Biochemist: How does an antibody grip a surface where acidic side chains lie among exposed backbone and small nonpolar patches? That is the problem posed by this HicA family toxin from a Chloroflexota bacterium.

Target: MLISEARAVAKRDNRVDAMRRNPSSVRFDDLCRLLEDHGFTMRPHSGGSHRVFRHPQLADNLSIPERRPAVRAVYVKKALRAIDAIEEE

Starting Fv: VH: QVQLQQSGAELVRPGTSVKVSCKASGYTFTKNSIQWIKQRPGQGLEWIGVIYPGTGSTDYNANFKGKATLTADKSSSIVYMQLSSLTSDDSAVYFCARLSYDYGYALAYWGQGTTLTVSS VL: DVVMTQTPLSLPVSLGDQASISCSSSQSLQQFSGNNWLHWYLQKPGQSPKLLIYKASNRASGVPDRFSGSGSGTYFTLKISRVEAEDLGVYFCSQNGYFPGTFGGGTKLEIK

Folding the sequences together gives this model.
Amino acid sequence: MLISEARAVAKRDNRVDAMRRNPSSVRFDDLCRLLEDHGFTMRPHSGGSHRVFRHPQLADNLSIPERRPAVRAVYVKKALRAIDAIEEE
Amino acid sequence: QVQLQQSGAELVRPGTSVKVSCKASGYTFTKNSIQWIKQRPGQGLEWIGVIYPGTGSTDYNANFKGKATLTADKSSSIVYMQLSSLTSDDSAVYFCARLSYDYGYALAYWGQGTTLTVSS
Amino acid sequence: DVVMTQTPLSLPVSLGDQASISCSSSQSLQQFSGNNWLHWYLQKPGQSPKLLIYKASNRASGVPDRFSGSGSGTYFTLKISRVEAEDLGVYFCSQNGYFPGTFGGGTKLEIK
């Protein structure tokens, strides 16, 4: 039983669940790391306040404004919906 | 086991169009993107674009917008790349390729290449 | 676009030599995860490219341990400890951390 649960958890990304529960407290760097780990790529030359991400499965870009201490919840939710929409084997 | 089989060499005239195919097997076709890469002698490798066959979503290198069009046929597991308004600059070997999640999303699976010669 | 610059363009060697190929990028390939999104390929004559090294330093399955990758940020190196005949061909670095993905210009490893 424990081995089965460990394998099921290994497929799931616990960061997604945590951010979904509390989207108003997500740091910019942590959200960007999550997107990177899920196969999103960035637009180069990001001197501005935004990071623009693409994923080959998605038609729309994902633009995440940098904000401290946390990204506004609407953008966190948008990023999580983008992750939910992609399929990885 | 993943295999990408490309269509054969093409000899075409300038100003025409050509359609190159890439037949995929050994994985779930609709759940993995196919990318296309151009190789001219002495100019290295250029990324052309990507198609996700599940939705038909595409993205292109700006250098190939208006030149290349990617489509997919889900029933046959074939992606197509159409190149339009051909010139001698389009003479190259064209590869289809698929990424691997396990290898950092790097292009781990490549077709054998399709040679295109555009001559007057 | 992120520019990838390889040196040298041609690397003549004798069999058994150590070979070293460099790749630099116009932006850091080390991103928020700490991963370096830099990969190495070998294209033997008449063949398609084959992945050798992913994320700067990890060998792909079936790649001999005489191949090693290193580097971080904007500068990366591929080393071959003892060149064999099967190692001859053109080596490319590439990045997939930024869109569009881009490739280095290639390094031809050839016999003196």
């Amino acid at each position: 039983m424990l081995i089965s649960e460990a394998r099921a958890v290994a497929k799931r990304d616990n960061r997604v669940d945590a951010m979904r529960r509390n989207p108003s407290s997500v740091r910019f760097d942590d959200l960007c790391r999550l997107l990177e780990d899920h196969g999103f790529t960035m637009r180069p030359h990001s001197g501005g306040s935004h990071r623009v991400f693409r994923h080959p499965q998605l038609a729309d870009n994902l633009s995440i404004p940098e904000r401290r201490p946390a990204v506004r919840a609407v953008y966190v939710k948008k990023a999580l919906r983008a992750i939910d929409a992609i399929e990885e084997e | 086991q993943v295999q990408l089989q490309q269509s054969g060499a093409e000899l075409v005239r300038p100003g025409t169009s050509v359609k190159v195919s890439c037949k995929a097997s050994g994985y779930t076709f609709t759940k993995n993107s196919i990318q296309w890469i151009k190789q001219r002698p002495g100019q290295g490798l250029e990324w052309i674009g990507v198609i996700y066959p599940g939705t038909g979503s595409t993205d292109y290198n700006a250098n190939f917008k208006g030149k290349a069009t990617l489509t997919a046929d889900k029933s046959s597991s074939i992606v197509y790349m159409q190149l339009s308004s051909l010139t001698s600059d389009d003479s190259a070997v064209y590869f289809c390729a698929r990424l691997s999640y396990d290898y950092g999303y790097a292009l781990a699976y490549w077709g054998q290449g399709t040679t295109l010669t555009v001559s007057s | 676009d992120v520019v990838m610059t390889q040196t040298p363009l041609s690397l003549p060697v004798s069999l058994g030599d150590q070979a070293s190929i460099s790749c630099s990028s116009s932006q850091s390939l080390q991103q928020f995860s700490g991963n370096n999104w830099l990969h190495w390929y070998l294209q033997k004559p008449g063949q398609s490219p084959k992945l050798l090294i992913y994320k700067a330093s990890n060998r792909a399955s079936g790649v001999p341990d005489r191949f090693s990758g290193s580097g971080s940020g904007t500068y990366f190196t591929l080393k071959i400890s003892r060149v064999e005949a099967e190692d001859l061909g053109v080596y490319f670095c590439s990045q997939n951390g930024y869109f569009p993905g881009t490739f280095g210009g290639g390094t031809k490893l050839e016999i003196k």

Structural biologist: The structures and outcomes are all computed, and none has been checked by experiment. Numbering is sequential along each chain. Antibody residues are labelled heavy or light, and all others are the target's.

Biochemist: With the starting Fv as the template, what does light F to R at position 99 do?

Structural biologist: The phenylalanine lies against R43 and R54, its backbone hydrogen-bonded to that of M42. The mutation is predicted to weaken binding. The pose shifts and heavy D59 loses its salt bridge to R54, probably because the new arginine brings a like charge close to R54.

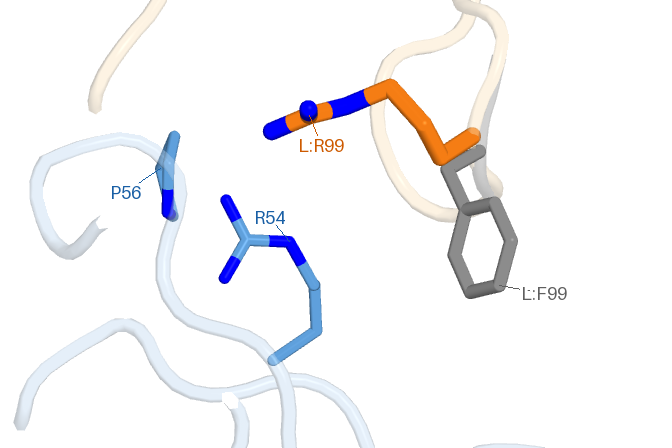
Light F to R at position 99 near R54 and P56, with the old side chain gray, the new one orange and target residues blue. Each close-up shows one of several predicted models, with close polar atoms joined by dashes; the description keeps to bonds found in a majority of the models.

Biochemist: What about heavy Y to W at position 52, T to S at 55, D to Y at 59 and Y to L at 105?

Structural biologist: Heavy Y52 touches Q57, heavy T55 grazes it, heavy D59 pairs with R54, and heavy Y105 meets D37, H38 and G39. Predicted affinity falls. In a shifted pose the tryptophan reaches R54, L58 and A59, but heavy Y59 finds no steady partner. The lost salt bridge may outweigh the added packing.

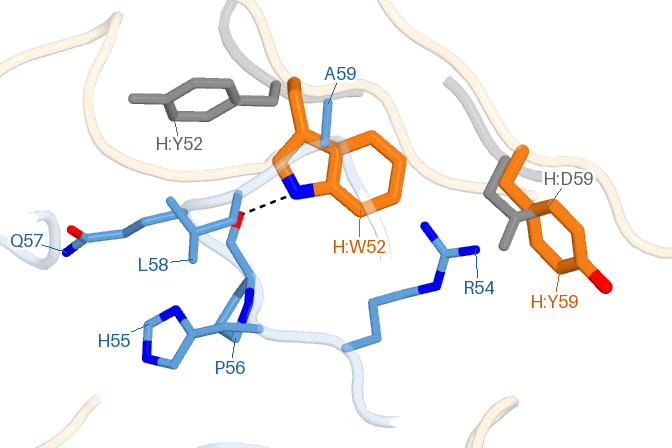
Heavy Y to W at position 52 and D to Y at 59, beside R54 through A59.

Biochemist: And heavy Y to E at position 52, with light S to T at 33, W to Y at 37 and F to R at 99?

Structural biologist: Heavy Y52 rests on Q57, light S33 and light W37 hydrogen-bond to E36, and light F99 adjoins R54. Predicted binding is greatly reduced. No reliable pose emerges, so blame is hard to assign, though the arginine is already unfavorable alone.

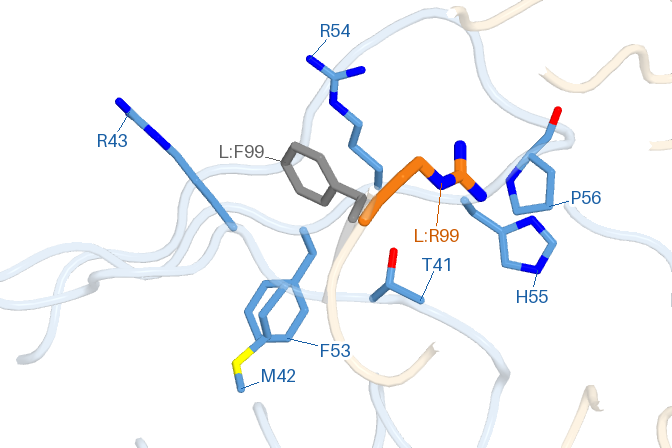
Light F to R at position 99, overlaid on the template's pose near M42, R43 and R54.

Biochemist: Suppose heavy Y goes to L at position 52, D to E at 59 and R to N at 98, with light S to F at 33?

Structural biologist: The original residues engage Q57, R54, E89 and E36, respectively. The modelled interface deteriorates sharply, leaving the antibody's placement uncertain. Asparagine cannot keep the salt bridge to E89, nor phenylalanine the side-chain hydrogen bond to E36, and either loss could contribute.

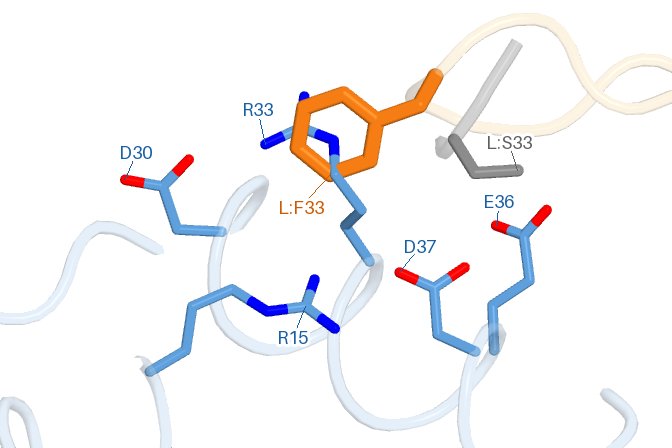
Light S to F at position 33, overlaid on the template's pose near R33, E36 and D37.

Biochemist: How does heavy Y to K at position 105 fare alone?

Structural biologist: The tyrosine hydrogen-bonds to the D37 backbone and covers H38 and G39. Predicted binding is improved, and this design becomes the template. The lysine only brushes E36, while the pose shifts and heavy S57 bonds to the P56 backbone. Positive charge may suit this acidic neighborhood, but no salt bridge appears to explain the gain.

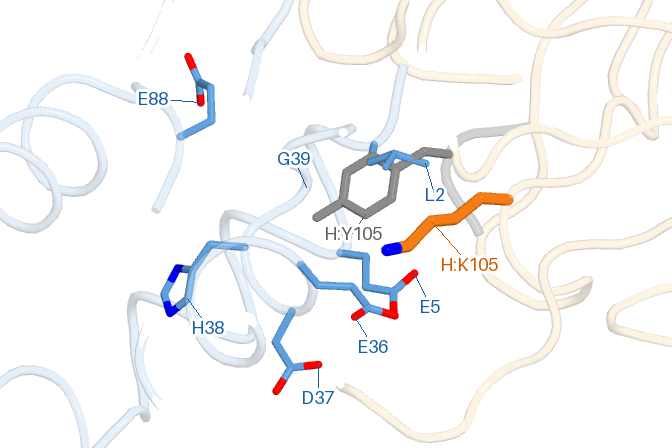
Heavy Y to K at position 105, near E36, D37, H38 and G39.

Biochemist: What happens with heavy N to Q at position 32, Y to Q at 52 and K to F at 105, plus light G to I at 101?

Structural biologist: In the template, heavy Y52 touches Q57, heavy K105 skims E36, and the other two have no steady partner. Predicted affinity rises, so all four mutations carry forward. Heavy Q32 bonds to the E87 backbone, heavy Q52 keeps the Q57 contact, and heavy F105 covers D37, H38 and G39. Light I101 stays unengaged. The ring plausibly fits that patch well, but its contribution is not isolated.

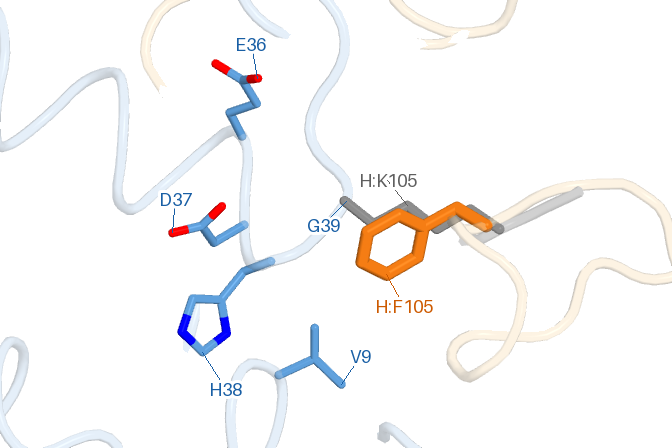
Heavy K to F at position 105, beside D37, H38 and G39.

Biochemist: Take heavy S to A at position 33, S to R at 57, F to M at 105 and Y to K at 109. What follows?

Structural biologist: Heavy S33 bonds to the P56 backbone, heavy S57 touches A59, heavy F105 spans D37 to G39, and heavy Y109 has no regular contact. The combination is computed to be strongly unfavorable. Methionine meets G39 and P56 instead, alanine lacks the serine hydroxyl, and heavy Y101 loses contacts with Q57 and E89. These losses may add up.

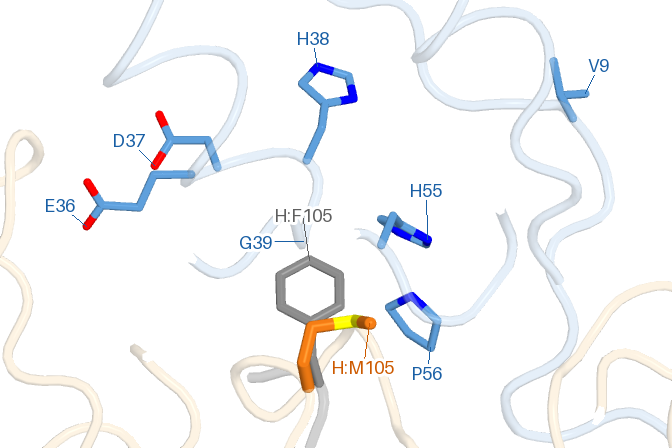
Heavy F to M at position 105, near D37, H38, G39 and P56.

Biochemist: And heavy K to T at position 31 and Q to I at 35, with light F to E at 32 and W to K at 37?

Structural biologist: Heavy K31 touches E87 and heavy Q35 grazes P56. Light F32 nestles against F28, D29, C32, R33 and M42, while light W37 bonds to E36. Predicted affinity falls steeply, with no dependable pose. One suspect is the glutamate, which replaces a well-packed ring with negative charge near D29 and E36.

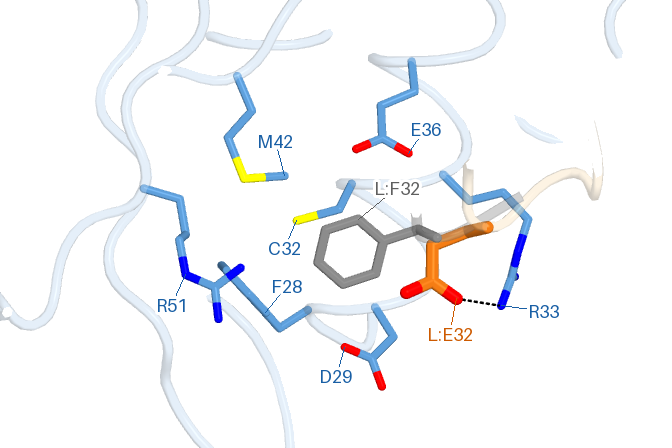
Light F to E at position 32, near F28, D29, C32, R33, E36 and M42.

Biochemist: What of heavy S to R at position 100 and Y to R at 101, with light Q to Y at both 27 and 31?

Structural biologist: Heavy S100 bonds to E89, and heavy Y101 engages Q57 and the tail from I86 to E89. Light Q27 meets P44 and H45, and light Q31 meets E36 and M42. Predicted binding is reduced. Heavy R101 pairs with E88, heavy R100 finds no lasting partner, and the new tyrosines retain the packing but not the bond to H45. The salt bridge apparently cannot repay the lost contacts.

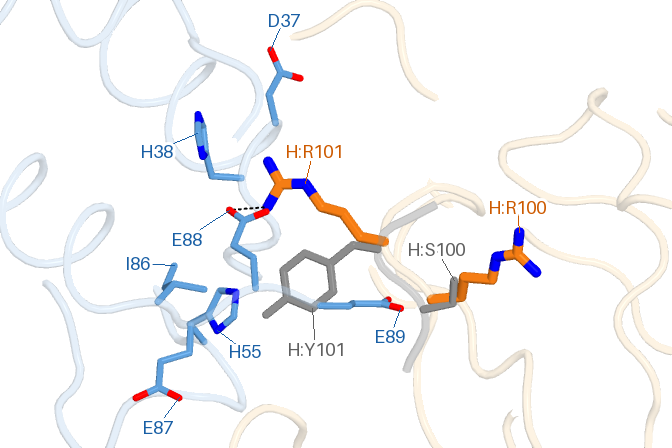
Heavy S to R at position 100 and Y to R at 101, near I86 through E89.

Biochemist: What does light W to Y at position 37 do by itself?

Structural biologist: This framework tryptophan leans on E36 and hydrogen-bonds to it. The mutation is predicted to weaken binding greatly. Tyrosine keeps both interactions, but contacts with I86, D37 and M42 disappear elsewhere. The smaller ring may support this pose less well, though the contacts hardly explain so large a drop.

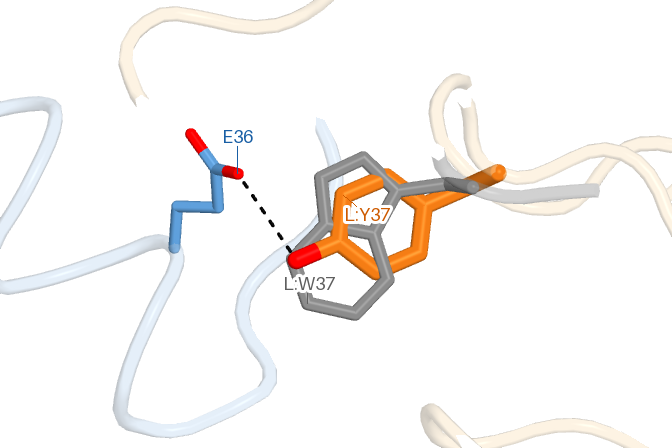
Light W to Y at position 37, beside E36.

Biochemist: And light N to I at position 96, also alone?

Structural biologist: The asparagine makes only glancing contact with T41. The modelled interface deteriorates markedly. Isoleucine just reaches T41 and P56, and the pose shifts, taking heavy S33 off P56 and heavy Q52 off Q57. New contacts form, but seemingly do not compensate in this template.

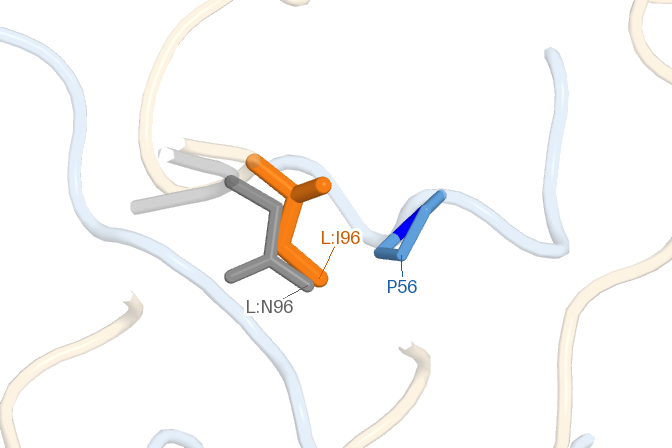
Light N to I at position 96, near P56.

Biochemist: How about heavy D to L at position 59, S to G at 100 and F to Y at 105, with light F to L at 99?

Structural biologist: Heavy D59 pairs with R54, heavy S100 bonds to E89, heavy F105 covers D37 to G39, and light F99 lies across T41 to R43 and V52 to R54. Predicted binding is severely reduced, and the pose is unresolved. Removing both the charge and the ring beside R54 is a plausible cause.

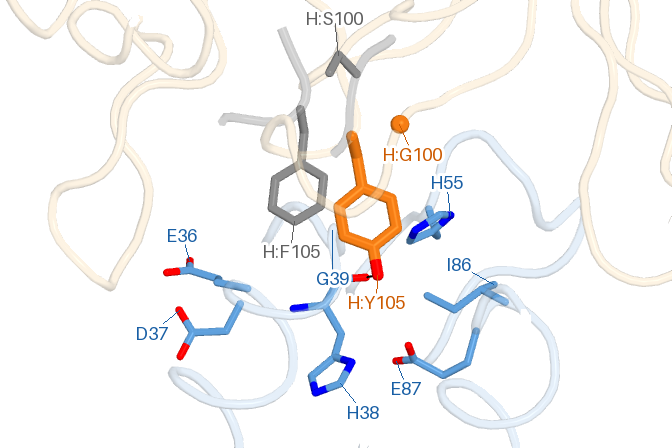
Heavy S to G at position 100 and F to Y at 105, near D37, H38, G39 and E87.

Biochemist: What comes of heavy Y to K at position 101 and L to F at 107, with light W to Y at 37 and N to I at 96?

Structural biologist: Heavy Y101 holds Q57 and the acidic tail, heavy L107 has no steady partner, light W37 binds E36, and light N96 grazes T41. The modelled interface improves, making this the template. In a shifted pose, heavy K101 forms a salt bridge with E87, light Y37 bonds to the backbone of E36, D37 and G39, and light I96 settles against P56. Heavy F107 stays off the target. Each light mutation is unfavorable alone, so their value probably depends on the combination and its new pose.

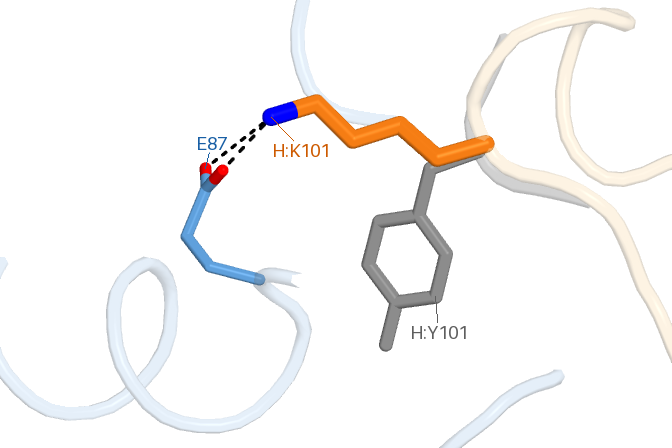
Heavy Y to K at position 101, beside E87.

Biochemist: And heavy Q to S at position 32 and S to T at 33, with light F to K at 32 and G to W at 97?

Structural biologist: Both heavy residues bond to Q57, light F32 lies against D29, C32 and R33, and light G97 skims T41 and R54. Predicted affinity drops sharply. The lysine pairs with E36 and the tryptophan reaches G39 to T41, but the pose moves and heavy Q52 leaves L58 and A59. Losing the phenylalanine or adding bulk at the glycine may disturb the fit.

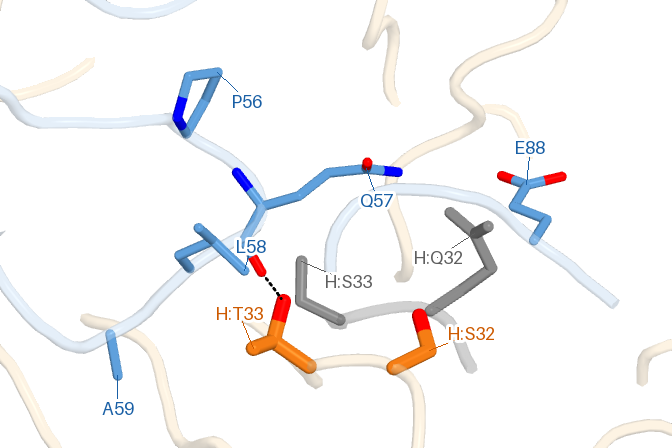
Heavy Q to S at position 32 and S to T at 33, near P56, Q57 and E88.

Biochemist: What if heavy Q goes to Y at position 52, K to Y at 101 and F to Y at 105, with light I to N at 96?

Structural biologist: Heavy Q52 holds L58 and A59, heavy K101 pairs with E87, heavy F105 sits among H38, G39, H55, Q57 and I86, and light I96 touches P56. Restoring these starting residues is computed to be highly unfavorable, with no credible pose. The other retained mutations may rely on them.

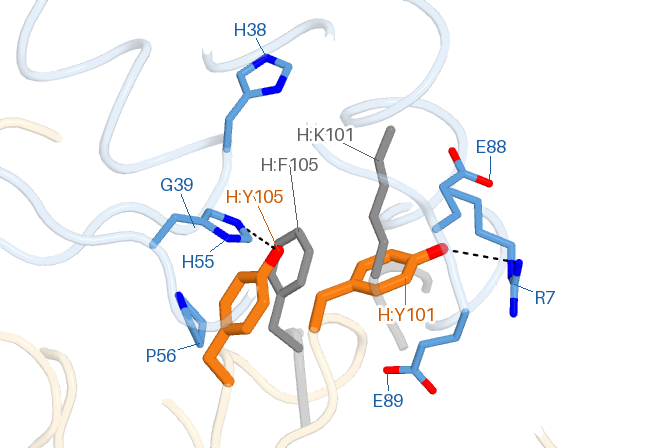
Heavy K to Y at position 101 and F to Y at 105, near H38, H55, E88 and E89.

Biochemist: What about heavy Q to A at position 32?

Structural biologist: The glutamine bonds to Q57 and touches E88. Predicted binding is essentially unchanged, and the template stays. Alanine only brushes Q57, but heavy D102 no longer sits near the like charge of E88. Those effects may cancel, or the hydrogen bond may be worth little.

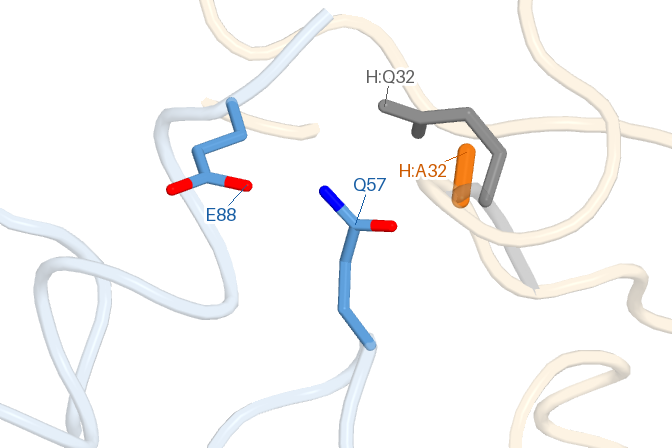
Heavy Q to A at position 32, near Q57 and E88.

Biochemist: Which design comes out best?

Structural biologist: The current template, with heavy Q32, Q52, K101, F105 and F107, and light Y37, I96 and I101. Its predicted binding is far stronger than the starting Fv's, and its interface is modelled with confidence.

Best design: VH: QVQLQQSGAELVRPGTSVKVSCKASGYTFTKQSIQWIKQRPGQGLEWIGVIQPGTGSTDYNANFKGKATLTADKSSSIVYMQLSSLTSDDSAVYFCARLSKDYGFAFAYWGQGTTLTVSS VL: DVVMTQTPLSLPVSLGDQASISCSSSQSLQQFSGNNYLHWYLQKPGQSPKLLIYKASNRASGVPDRFSGSGSGTYFTLKISRVEAEDLGVYFCSQIGYFPITFGGGTKLEIK

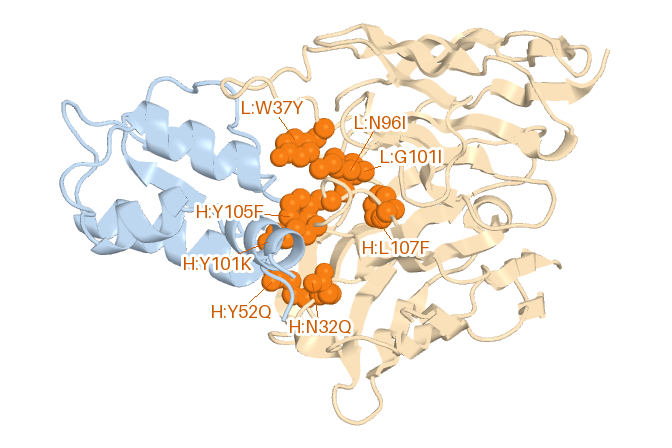
The final complex, with the target pale blue, the antibody pale orange and side chains that differ from the start as orange spheres.

Biochemist: So what does this target want from a binder?

Structural biologist: The predictions favor matched charges: heavy D59 opposite R54, and heavy R98 and heavy K101 opposite E88 and E87. They favor aromatic rings at light 32 against the helix around C32, light 99 over R54 to P56, and heavy 105 beside H38 and G39, although lysine there also beats the starting tyrosine. Polar side chains supply hydrogen bonds, from light S33 and light Y37 around E36, and from heavy S33 and heavy Q52 along Q57 to A59. Nonpolar light I96 covers P56, while heavy 32 tolerates alanine.

They disfavor positive charge beside R54 and, less certainly, removing heavy D59 or putting a charge in place of light F32. A new salt bridge does not guarantee a predicted gain, and light Y37 and light I96 are favored only as part of the combination with heavy K101 and heavy F107.